The target is a glutaredoxin domain-containing protein from Chlorophyta, the green algae. The site examined here is a patch of loops and neighbouring helices, faced by two helices of an 86-residue minibinder.

Target sequence: MPKPEVADYINKLIKENPVMVFSKSYCPACSRAKRAITGTKGGPEKMKVLEMDGLPECDDLQDELLSMTGGRTVPRVFIGGKFVGGGDETAALARAGKLEAMIAAA

Starting binder: MTEAERQAFEEYILEKMKANLREEFEEYPTEEERKAIVLEYAAYMEKDSDVLSPELRRRFYAFAAEQKDVSLEALLALIDEYRASQ

Structure prediction before any mutation:
Amino acid sequence: MPKPEVADYINKLIKENPVMVFSKSYCPACSRAKRAITGTKGGPEKMKVLEMDGLPECDDLQDELLSMTGGRTVPRVFIGGKFVGGGDETAALARAGKLEAMIAAA
Amino acid sequence: MTEAERQAFEEYILEKMKANLREEFEEYPTEEERKAIVLEYAAYMEKDSDVLSPELRRRFYAFAAEQKDVSLEALLALIDEYRASQ
């Protein structure tokens, strides 16, 4: 069961950061998502990354992200307060030429 | 960095990768998805690693190509066999 303080923390990060990436170290999909975002104009300035695997709350964070998004794996990417997907979906948005405009509007 | 430092970082990275693989194989259980994951890790080793061995990368590519059913247990064993061979 998700803990309310964990949900509040995740929601705060999502609201405060135009691009929010929940990540783990040494994860290829996370690296690909970050590169897609930082390759856009505005992406580096708007992106916040939380590396969860170094936190004691990691399992609690992932449980809440599972509840919110339908998936426990990383990355979990939010733009403008909305879940846009993991690494594959973020890369697909970049290939479609949509990612930069979404970040600009965020 | 020294070779001792490189080996220590490699061990640390491999443990992180094993943990990530366990989660990914649970969420993406089809054979096609599992093979795609293995290939993504091999590509990551190619592009992002001063620390990870080309030999591990080659073993990942071979594993994906030769296995009809890519299992988590076999993949984790492959990583452990590589570590023991160092």
């Amino acid at each position: 069961m998700p803990k309310p303080e964990v949900a509040d923390y995740i929601n705060k990060l999502i609201k405060e950061n135009p691009v929010m990436v929940f990540s783990k170290s040494y994860c290829p999909a996370c690296s690909r998502a970050k590169r897609a975002i930082t390759g856009t104009k505005g992406g580096p300035e708007k992106m916040k990354v939380l590396e969860m695997d170094g936190l004691p709350e990691c399992d609690d964070l992932q449980d809440e992200l599972l509840s919110m998004t339908g998936g426990r794996t990383v990355p979990r990417v939010f733009i403008g307060g909305k879940f846009v997907g993991g690494g594959d979906e973020t890369a697909a948005l970049a290939r479609a030429g949509k990612l930069e405009a979404m970040i600009a509007a965020a | 960095m020294t070779e001792a430092e490189r080996q220590a970082f490699e061990e640390y990275i491999l443990e992180k990768m094993k943990a990530n693989l366990r989660e990914e194989f649970e969420e993406y259980p089809t054979e096609e998805e599992r093979k795609a994951i293995v290939l993504e890790y091999a590509a990551y080793m190619e592009k992002d690693s001063d620390v990870l061995s080309p030999e591990l990368r080659r073993r990942f590519y071979a594993f994906a190509a030769e296995q009809k059913d890519v299992s988590l247990e076999a993949l984790l064993a492959l990583i452990d066999e590589y570590r023991a061979s160092q």

All structures and all shifts in binding were computed, and none was checked by experiment.

## Design 1: positions 13, 27 and 28

The binder mutations I to L at position 13, E to N at position 27 and Y to M at position 28 together ranked far worse than the start. In the binder's first helix, I13 had rested against target Y26, while E27 had hydrogen-bonded to target R72 and T73. Binder Y28, in the following loop, had grazed target T73 and R76. The variant could not be placed reliably, and no single mutation could be blamed.

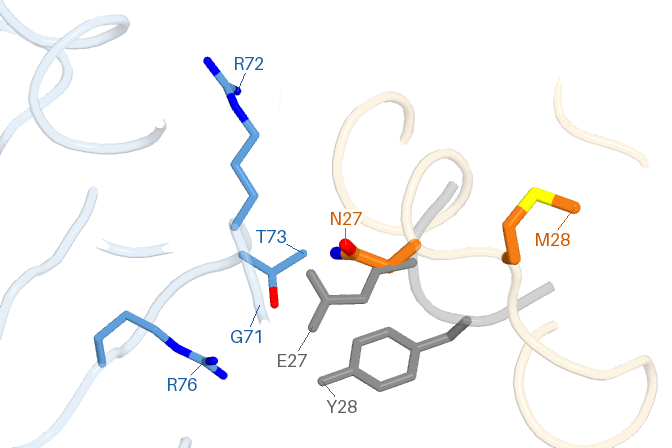
E to N at position 27 and Y to M at position 28, overlaid on the earlier pose near target G71, R72, T73 and R76 (old side chains gray, new orange, target blue). These views use one predicted model apiece and draw its polar contacts as dashes; the description keeps to bonds found in a majority of the models.

## Design 2: position 13

With I to A at position 13, the modelled interface improved greatly over the start, making this the best design so far. Alanine touched target Y26 just as isoleucine had. The smaller side chain may have let the helix settle more comfortably against that ring.

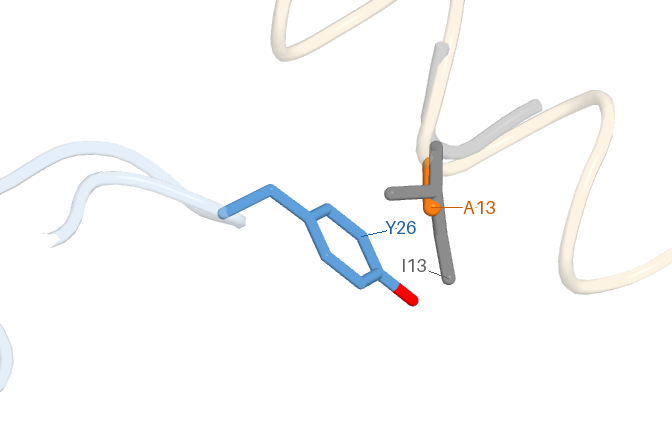
I to A at position 13, beside target Y26.

## Design 3: position 17

Adding M to L at position 17 ranked far worse than the A13 design. Leucine pressed against target Y26, which methionine had only brushed, but binder K16 lost its hydrogen bond to the backbone of target D53. The branched side chain perhaps gained its contact by disturbing a neighbour.

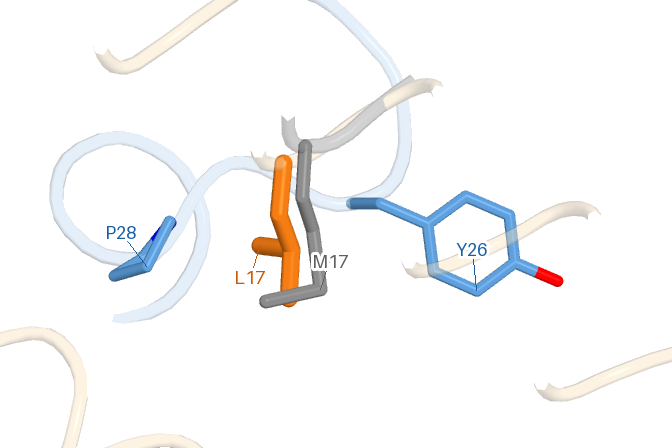
M to L at position 17, with target Y26 and P28.

## Design 4: position 16

K to F at position 16 underperformed badly in silico. Lysine had lain along target Y26 and formed both a salt bridge and a backbone hydrogen bond with target D53. Phenylalanine merely leaned on D53, probably a poor trade because its ring has neither a charge nor a hydrogen-bond donor.

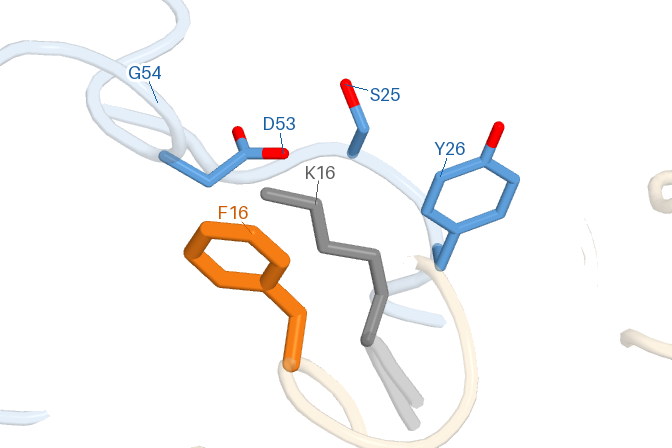
K to F at position 16, with target S25, Y26, D53 and G54.

## Design 5: position 16

The modelled interface deteriorated sharply with K to L at position 16, and no dependable binding arrangement emerged. Like phenylalanine, leucine could not reproduce the polar bonds to target D53, suggesting that hydrophobic contact alone was insufficient here.

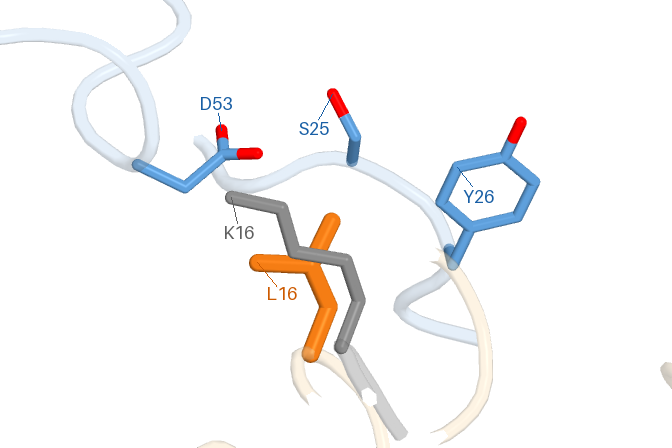
K to L at position 16, near target S25, Y26 and D53.

## Design 6: position 40

E to R at position 40, in the binder's second helix, ranked far worse. Glutamate had contacted target P28 and paired with target R32, although it also sat near the target's acidic D88. With arginine, the binder's placement became uncertain. Replacing a salt bridge with two facing positive charges presumably outweighed any relief near D88.

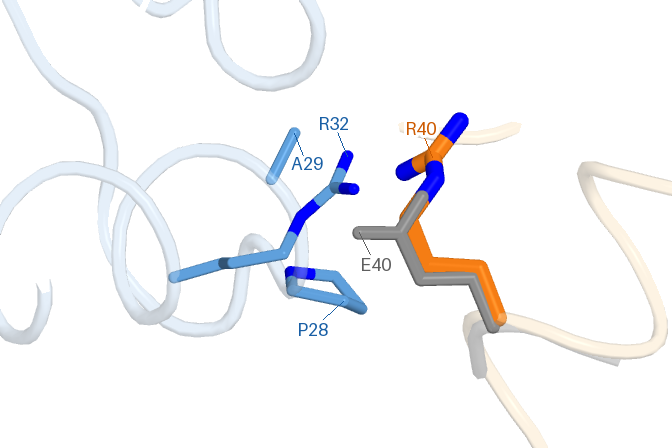
E to R at position 40, overlaid on the earlier pose by target P28, A29 and R32.

## Design 7: position 27

Changing E to R at position 27 made the modelled interface deteriorate severely, leaving no trustworthy complex. Glutamate had nestled against target G71 and T73, hydrogen-bonding to the T73 side chain and the backbone of R72 and T73. That loop likely needed an acceptor, whereas arginine offers donors and a positive charge.

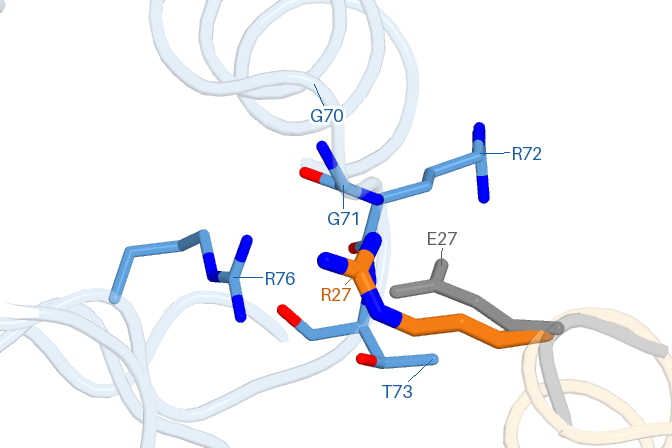
E to R at position 27, overlaid on the earlier pose near target G71, R72, T73 and R76.

## Design 8: position 23

E to D at position 23 outperformed the A13 design in silico, and both mutations were carried forward. Aspartate kept the salt bridges to target K24 and R72 and the hydrogen bond to target Q62, and added close contact with R72. Binder N20 also gained a hydrogen bond to target K24. The shorter acid seemed to fit this polar cluster more snugly.

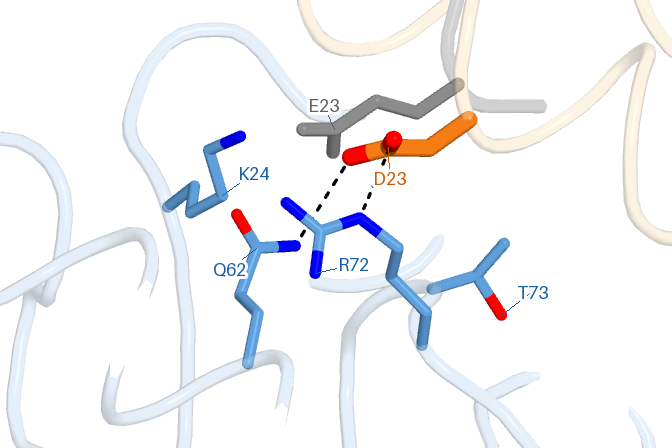
E to D at position 23, among target K24, Q62, R72 and T73.

## Design 9: position 13

A to W at position 13 ranked far worse than the A13/D23 design. Tryptophan still reached target Y26, but binder N20 lost its hydrogen bonds to the backbone of target S25 and Y26, and binder K16 lost its packing against target D53. The bulky ring plausibly propped the helix away, consistent with alanine's advantage over isoleucine.

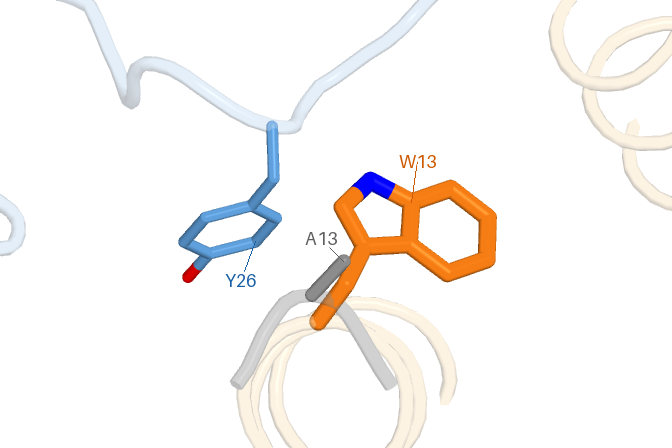
A to W at position 13, beside target Y26.

## Design 10: position 28

After Y to Q at position 28, the modelled interface deteriorated greatly. Tyrosine had only skimmed target T73, and glutamine made no lasting contact. However, binder E27 lost its hydrogen bonds to T73, and binder N20 lost its bond to target K24. The tyrosine may therefore have helped position other residues.

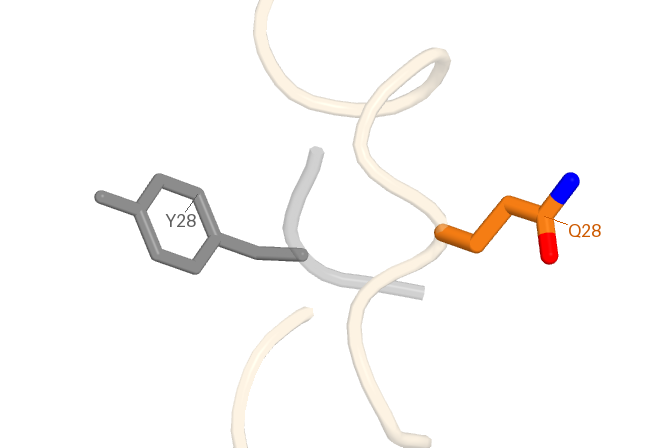
Y to Q at position 28, with the old binder overlaid on the new pose.

## Design 11: position 41

Y to L at position 41 underperformed heavily in silico. Tyrosine had sat against target P28, and with leucine the binder found no convincing placement. Aromatic rings stack well on proline, an interaction leucine probably could not replace.

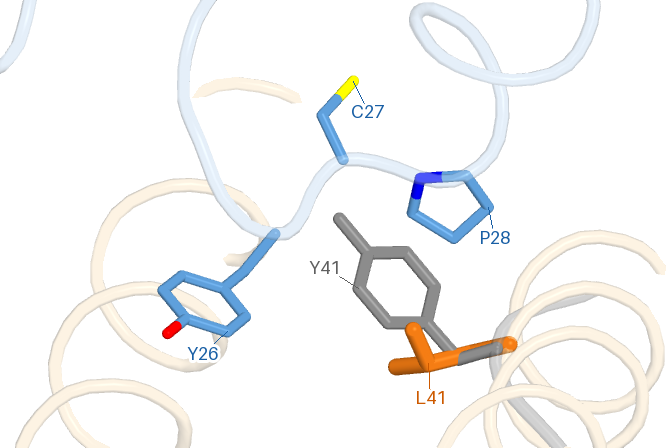
Y to L at position 41, overlaid on the earlier pose by target Y26, C27 and P28.

## Design 12: position 24

The design with E to K at position 24 ranked far worse, and its binding geometry was unresolved. Glutamate had made only glancing contact with target C27 and T73, which did not explain so large a change. Repulsion from this arginine-rich site was one possibility.

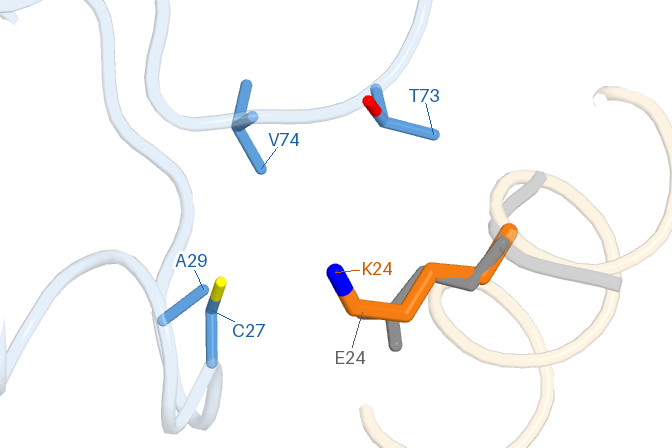
E to K at position 24, overlaid on the earlier pose near target C27, A29, T73 and V74.

## Design 13: position 28

Y to S at position 28 underperformed by a wide margin in silico. Serine gave up the faint contact with target T73, and binder E27 and N20 lost the same hydrogen bonds as with glutamine. This repetition strengthened the case for tyrosine having a supporting role.

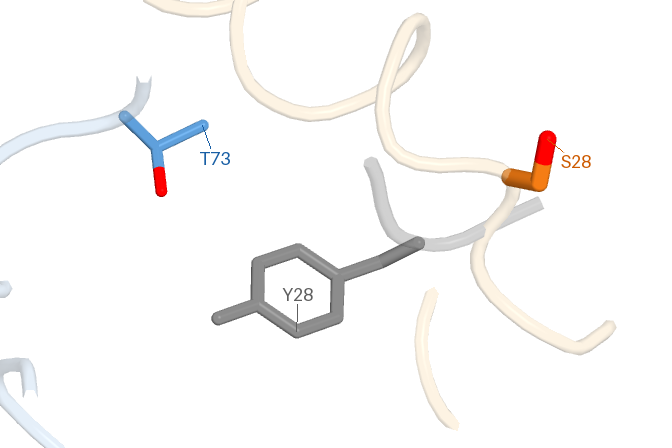
Y to S at position 28, near target T73.

## Design 14: positions 24, 40 and 48

Combining E to P at position 24, E to R at position 40 and D to E at position 48 ranked far worse, with no credible complex. Binder E40 and D48 had formed salt bridges with target R32 and R35, respectively. The position 40 mutation had already done badly alone. Proline may also have distorted the first helix, but its effect and that of binder E48 were not isolated.

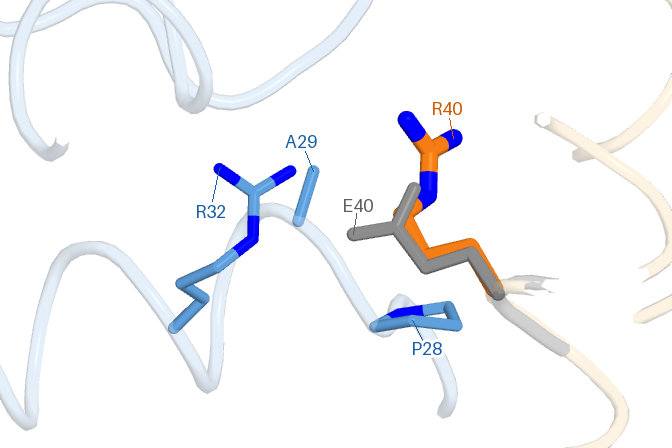
E to R at position 40, overlaid on the earlier pose with target P28, A29 and R32.

## Design 15: positions 13, 17 and 28

With A to G at position 13, M to P at position 17 and Y to L at position 28, the modelled interface deteriorated drastically. The first two positions had faced target Y26 and the third target T73, but the new contacts could not be assigned. Glycine and proline both tend to destabilize helices, though losing the tyrosine could also have contributed.

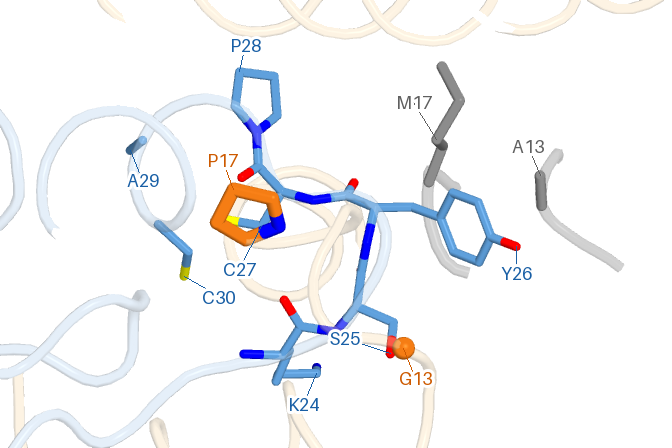
A to G at position 13 and M to P at position 17, overlaid on the earlier pose along target K24 to C30.

## Design 16: positions 19, 31 and 44

A to D at position 19, E to N at position 31 and Y to W at position 44 together ranked better than the A13/D23 design and were kept. Positions 19 and 31 had no persistent target contact before or after. Tryptophan, like tyrosine, lay against target Y26 and P28. Meanwhile, binder K16 lost its packing against target D53, and binder D23 lost its salt bridge to target K24. The larger ring may have helped, but the contacts did not clearly explain the gain, and none of these mutations was tested alone.

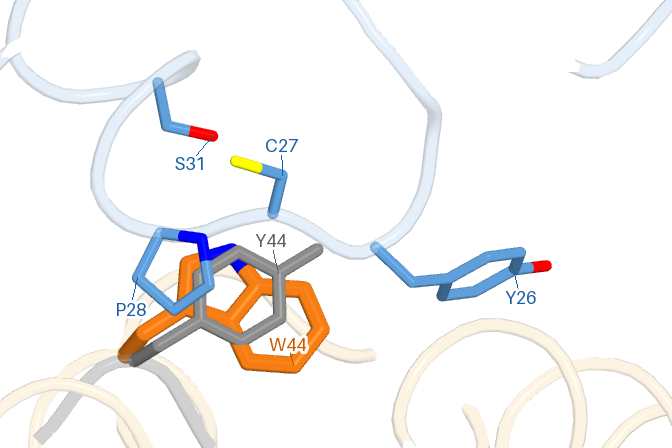
Y to W at position 44, with target Y26, C27, P28 and S31.

## What the predictions favored

Design 16 was the overall best, ranking far better than the start with a confidently predicted interface. Its new residues were A13, D19, D23, N31 and W44.

Final binder: MTEAERQAFEEYALEKMKDNLRDEFEEYPTNEERKAIVLEYAAWMEKDSDVLSPELRRRFYAFAAEQKDVSLEALLALIDEYRASQ

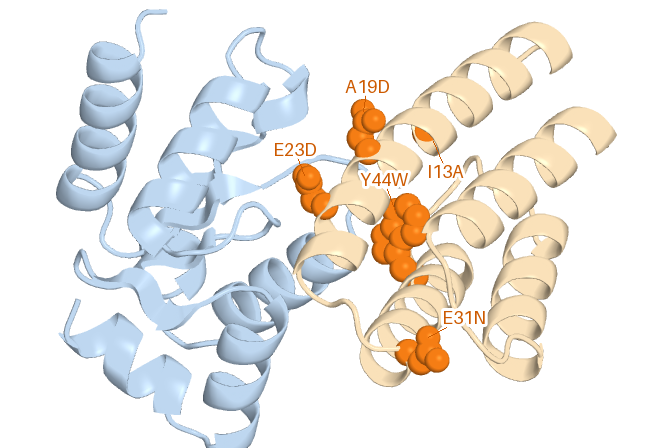
The final complex, with the target pale blue, the binder pale orange and the mutated side chains as orange spheres.

Around target Y26 and P28, the predictions favored a cradle of binder aromatics (Y12, Y41 and tyrosine or tryptophan at 44), with a small alanine at 13 and methionine over leucine at 17.

Polar binder residues carried the rest. K16 and N20 hydrogen-bonded to the target backbone, a short acid at 23 met target Q62 and R72, and E27 engaged target R72, T73 and R76, apparently supported by binder Y28. Acids at 40 and 48 paired with target R32 and R35.

The predictions disfavored positive charge at binder positions 24, 27 and 40, hydrophobic replacements at 16, bulk at 13, and removal of the aromatic ring at 28 or 41.